Editing a minibinder against a bacterial HAD family hydrolase

Target sequence: MGSRILFSLDIDGTLEIGDPAGPITLTQVRELINRRCIVGSSSDRVIAEQRAMWEKHRIPVHFVAHKHRLDETQSNFQHLDRYIHIGDTDVDKRYAELHGFEFFCPEEFCSISH

Starting minibinder: PEPDVTLEEIEAYVDSLPEDEGEGIEVNAEAFFELYADYSRPQLLREAYQYARGMSKYKRQARELVEALKERL

Predicted complex (target, then binder):
């Protein structure tokens, strides 16, 4: 019935809590989780820092990952209908395209959400 | 119909994996299993087995998956 979608989110330049801050709010992240999407972060930040960030904000994301290893993210969550990576840089786009992820800029996601 | 998967089969699979370190992803198994809170036990075990097979490079995390699964059964 519903599509099973994975959202891989960059942090810096993408999430409101990133440095620099981006346009995707934590409320929007919680909404994705409430819709039963698989949601996590894929960033250049080290894994422990990403985990601590989500724990600080009490958001039970499904994964934290390195942005250059979207292939490992896909292998851990197989047989989904869509794999989406959202990030603000050309590096995000390149890694998404390399591993068959759909790519969106953070501004594109927010315009769909509102 | 597809054959049922038992917890013992999942444990045996995970125990057979080689040790591995230095991973590019950390999975929150408890959050993941909340996605399947309304599944029957056979469906949950099947999903858990498919997930564990995707984690073959990550034996330590696959063991954490099994422990989280046990708490839900």
């Amino acid at each position: 019935m519903g599509s099973r979608i994975l959202f891989s989110l960059d942090i810096d330049g993408t999430l409101e809590i990133g440095d620099p801050a981006g346009p995707i709010t934590l409320t929007q992240v919680r909404e994705l989780i409430n819709r039963r999407c698989i949601v996590g972060s894929s960033s250049d930040r080290v894994i422990a820092e990403q985990r601590a960030m989500w724990e600080k904000h009490r958001i039970p994301v499904h994964f934290v990952a390195h942005k250059h290893r979207l292939d490992e993210t896909q292998s851990n969550f197989q047989h989904l209908d869509r794999y989406i990576h959202i990030g603000d840089t050309d590096v995000d786009k390149r890694y998404a395209e390399l591993h068959g992820f759909e790519f969106f800029c953070p501004e594109e996601f927010c315009s769909i959400s509102h | 119909p597809e054959p049922d998967v038992t917890l013992e089969e999942i444990e045996a699979y995970v125990d057979s994996l080689p040790e591995d370190e230095g991973e590019g992803i950390e999975v929150n198994a408890e959050a993941f299993f909340e996605l399947y809170a309304d599944y029957s036990r056979p469906q949950l075990l099947r999903e858990a087995y498919q997930y564990a097979r995707g984690m073959s490079k990550y034996k330590r995390q696959a063991r954490e998956l099994v422990e989280a699964l046990k708490e839900r059964l």

All structures and binding outcomes here came from computed predictions, and none was measured.

The first candidate modified the binder through A31→V and F32→D, and its predicted affinity fell. In the binder's second helix, A31 had rested against target H62 and F32 against target F77. The variant could not be placed reliably on the target. Both crowding by valine and the exchange of an aromatic ring for a charge were plausible causes.

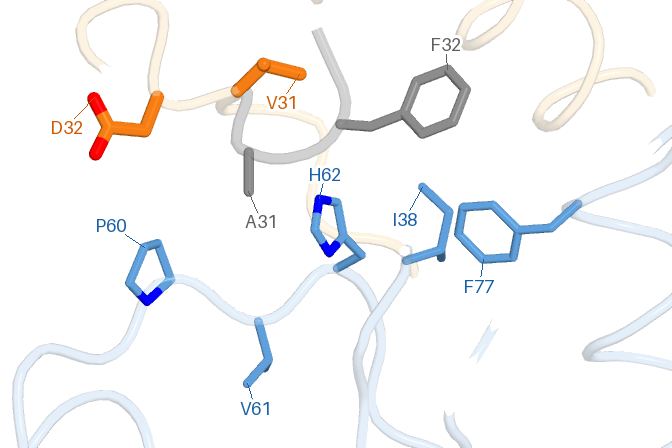
A31→V and F32→D near target H62 and F77, with old side chains gray, new ones orange and target residues blue. These views use one predicted model apiece and draw its polar contacts as dashes; the discussion ignores those that don't recur across predictions.

With A31→L and G54→L in place, predicted binding fell. Binder G54, in the third helix, had only grazed target S75, N76 and Q78. Both edits added bulk at the interface, but the resulting pose was too uncertain to blame either.

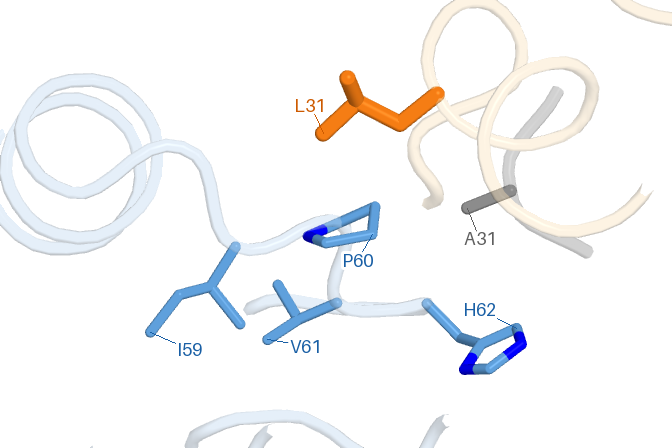
A31→L beside target P60, V61 and H62.

The predicted effect of G22→S and Y51→L was stronger binding. Binder position 22, in a loop, made no consistent contact before or after. In the third helix, L51 packed against target N76 and F77 as tyrosine had. Leucine suited a nonpolar neighbor like F77, but the contacts did not explain the gain or assign it to either edit. Both entered the working design.

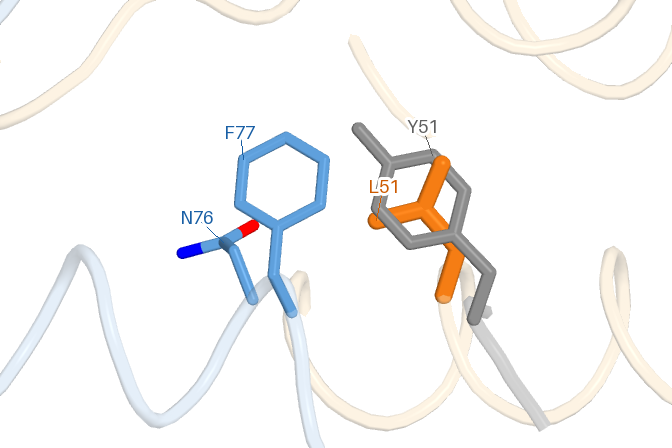
Y51→L beside target N76 and F77.

The A31→I variant was expected to bind far more weakly than the working design, in which binder A31 sat against target P60 and H62. Isoleucine gave no dependable pose. Since this edit came alone, it suggested that the site had little room beyond alanine's methyl group.

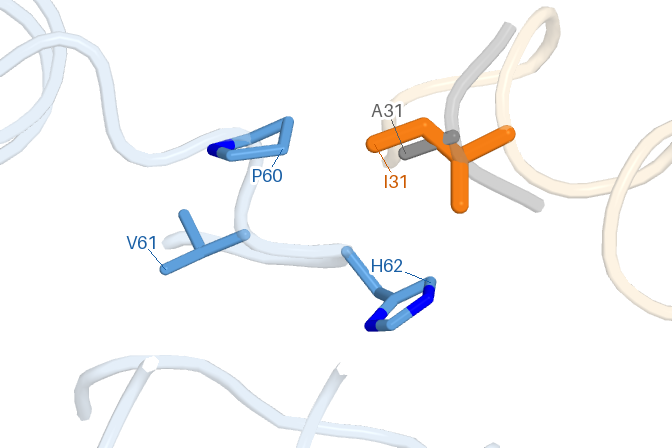
A31→I next to target P60, V61 and H62.

The binder was next modified through A31→M, and its predicted affinity dropped sharply. Alanine's fit against target P60 and H62 again gave way to an uncertain placement. Methionine is flexible and unbranched, so size seemed a better explanation than branching.

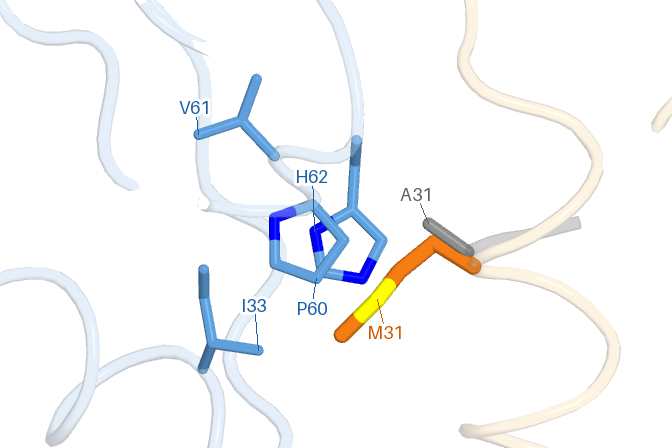
A31→M among target I33, P60, V61 and H62.

With N28→Y in place, modelled binding weakened. Binder N28, in the loop after the strand, had hydrogen-bonded to the backbone of target V61, and had both packed against target H62 and paired with its backbone. Tyrosine left the binding mode unresolved, perhaps because its ring could not stand in for a short amide so close to the target's main chain.

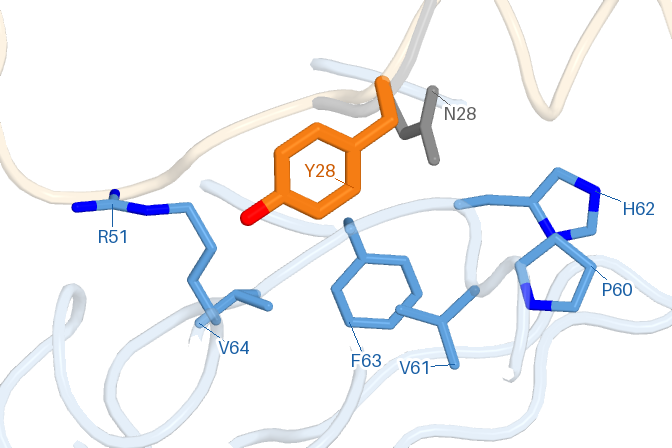
N28→Y near target V61, H62 and F63.

The computed effect of E26→P was much weaker binding. From the binder's strand, E26 had formed a backbone hydrogen bond with target V64 and a salt bridge with target R51, while packing on both and on target I47. No credible complex emerged. Proline lacks both the charge and a backbone NH, and probably disrupted the strand pairing.

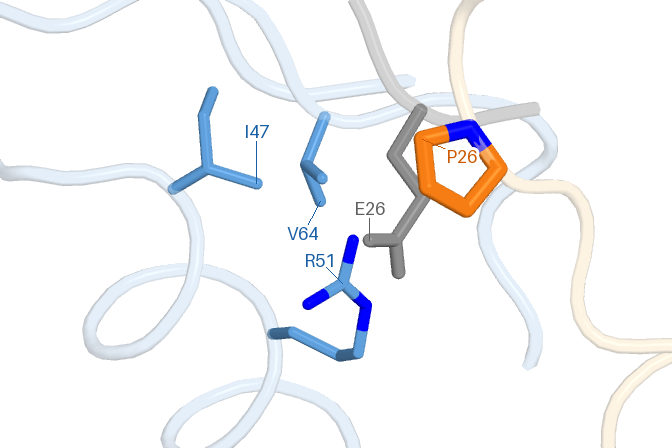
E26→P facing target I47, R51 and V64.

The variant with E47→D and L51→F was expected to bind more weakly than the working design. In the binder's third helix, E47 had formed a salt bridge with target R4, and L51 had lain against target N76 and F77. The new pose was unreliable. The shorter aspartate may have fallen short of R4, while ring size alone seemed a poor explanation, since position 51 had earlier accommodated tyrosine.

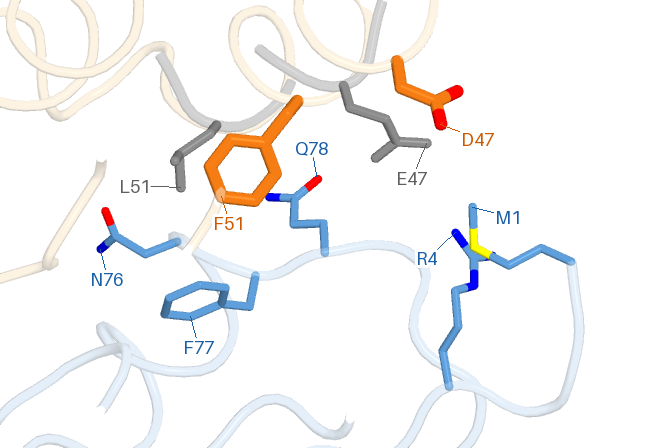
E47→D and L51→F near target R4, N76 and F77.

Another candidate altered the binder through A31→P, and its predicted affinity fell. Its placement was too doubtful to show what replaced alanine's contact with target P60 and H62. Like the other replacements at this position, proline was larger than alanine, and it may also have strained the helix.

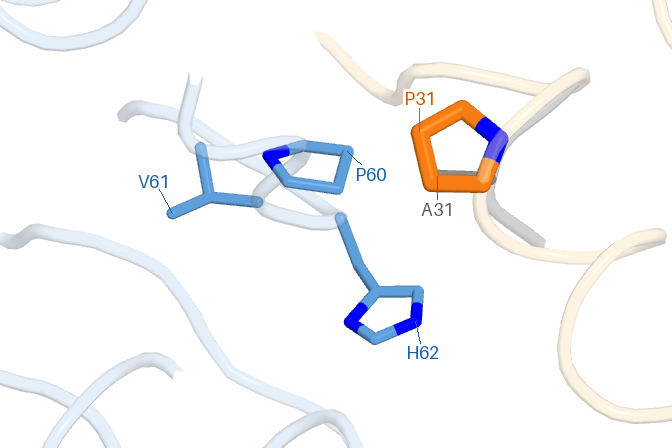
A31→P alongside target P60, V61 and H62.

With I25→Y and E26→I in place, computed binding declined. The binder's strand residue I25 had nestled among target F63, A65, T73 and N76, and E26 had paired its charge with target R51. The model found no convincing arrangement. Tyrosine may have overfilled the first site, and isoleucine could not form the salt bridge, but the two effects were not separated.

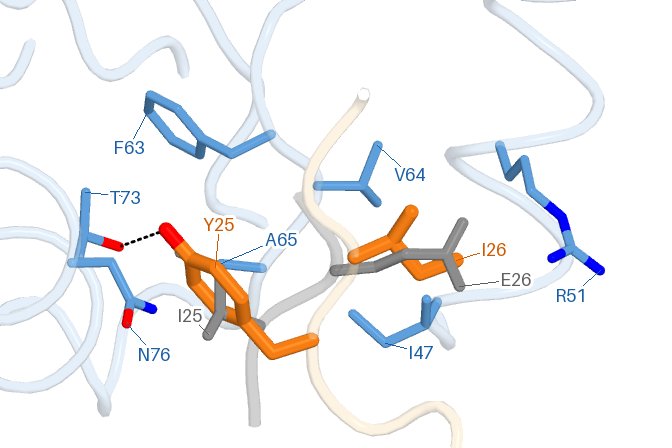
I25→Y and E26→I near target R51, F63, A65, T73 and N76.

The expected effect of A37→R was stronger binding. Binder A37, in the loop after the second helix, had made no lasting contact, whereas the arginine lay near target R36. Like charges ordinarily repel, so this contact did not account for the gain. The working design took up R37.

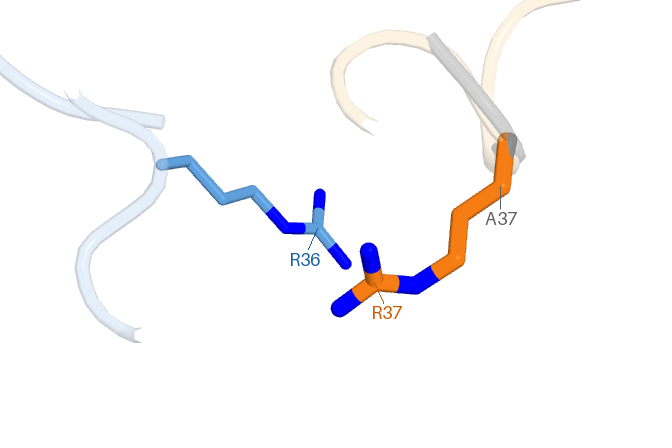
A37→R near target R36.

The variant with Y36→F and L51→H was expected to bind about as well as the working design. Without its hydroxyl, binder position 36 lost its hydrogen bond to target R4 and only brushed that residue. Binder H51 kept the packing on target F77 and hydrogen-bonded to the backbone of target N76. Elsewhere, binder S22 gained a hydrogen bond to target E72, and binder K57 lost its salt bridge to it. Gains and losses may have cancelled, and neither edit was kept.

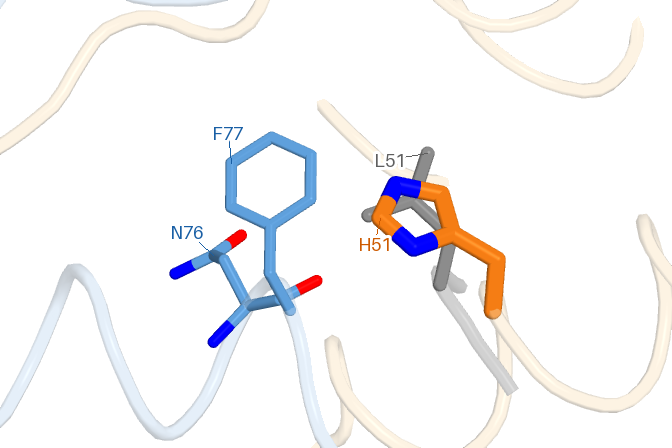
L51→H beside target N76 and F77.

The binder was then changed through L35→V, and its predicted affinity fell steeply. From the second helix, L35 had packed against target R36, I38 and H62, but valine made only glancing contact with target I33 and H62. The shorter side chain apparently could not reach far enough to fill this patch.

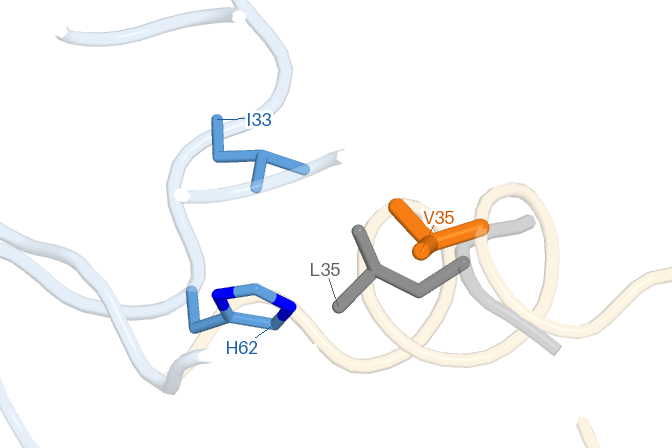
L35→V near target I33 and H62, with the old binder laid onto the new pose.

With S56→R in place, predicted binding rose. Neither serine nor arginine at this binder loop position held a regular contact with the target, so the interface offered no explanation. R56 joined the working design.

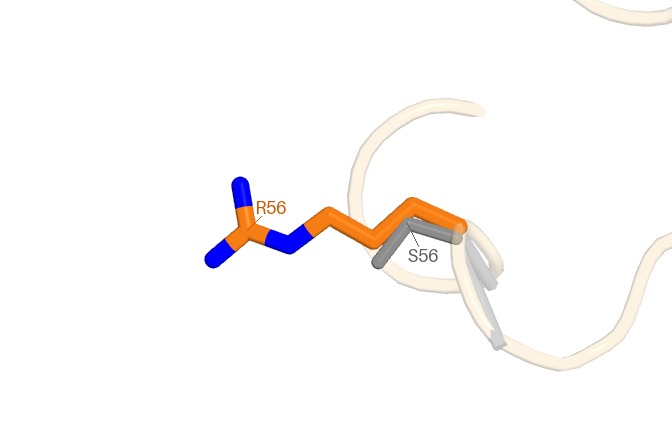
S56→R, with no target residue close enough to be drawn.

The predicted effect of F32→S and Y39→A was far weaker binding. Binder F32 had packed on target F77, whereas serine merely skimmed F77 and H62. Binder Y39, in a loop, had lightly touched target M1, and alanine kept no contact. Losing the aromatic packing seemed the likelier cause, although neither edit was tried alone.

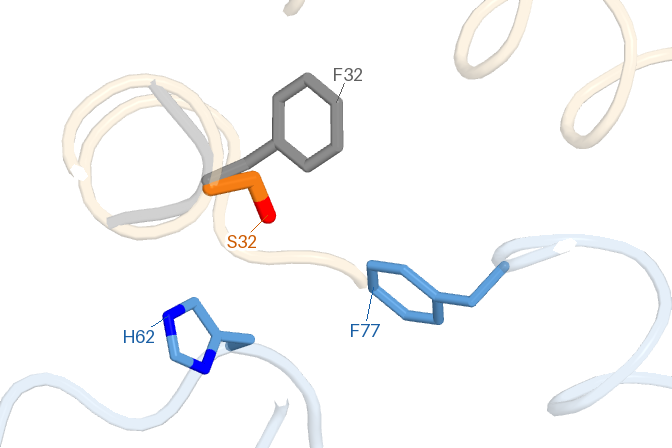
F32→S near target H62 and F77.

The variant with E2→P and Y58→N was expected to bind more strongly than the working design. Binder position 2, near the N terminus, had no stable contact in either form. The binder's loop residue Y58 had hydrogen-bonded to target E72, a link that asparagine did not keep, and binder K57 also lost its salt bridge to E72. These losses left the improvement unexplained. Both edits were carried forward.

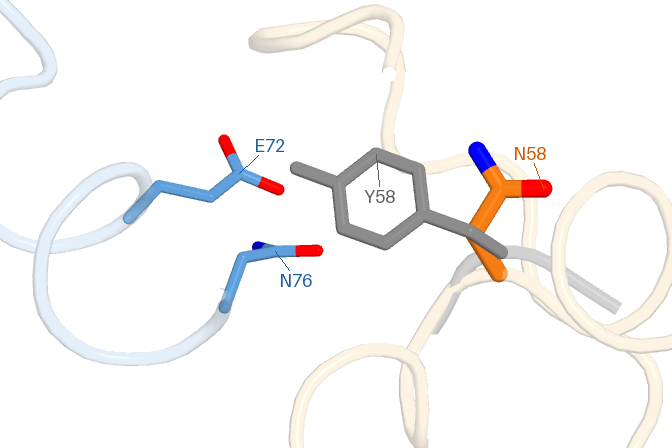
Y58→N near target E72 and N76.

That candidate was the best overall, combining E2→P, G22→S, A37→R, Y51→L, S56→R and Y58→N. It had a confidently modelled interface and was predicted to bind far better than the starting design.

Final sequence: PPPDVTLEEIEAYVDSLPEDESEGIEVNAEAFFELYRDYSRPQLLREAYQLARGMRKNKRQARELVEALKERL

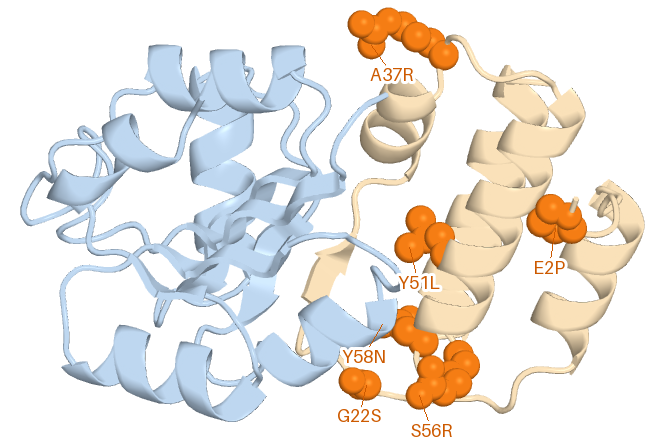
The whole final complex, with the target pale blue, the binder pale orange and side chains that differ from the start as orange spheres.

The predictions favored a binder that extended the target's sheet, with the backbones of binder G24, E26 and N28 bonded to target H66, V64 and H62. Along this stretch they favored a branched aliphatic residue at 25 against target F63 and A65, an acid at 26 facing target R51, and a short amide at 28 for the backbone of target V61.

In the helices, the preferred binder residues were alanine at 31 against target P60 and H62, and leucine at 35 reaching target R36, I38 and H62. Binder V27, F32 and L51 supplied nonpolar packing around target F77, although histidine at 51 was tolerated alongside Y36→F. Around this core, binder E47 and Y36 engaged target R4, binder D38 paired with target R36, and binder S22 bonded to target E72. The links from binder 57 and 58 to E72 appeared dispensable.

The predictions argued most clearly against larger residues at binder position 31, proline at 26, a bulky ring at 28 and a shorter side chain at 35. Paired edits also cautioned against small polar replacements for F32. The computed gains came from changes, mostly in loops, that left the core contacts intact.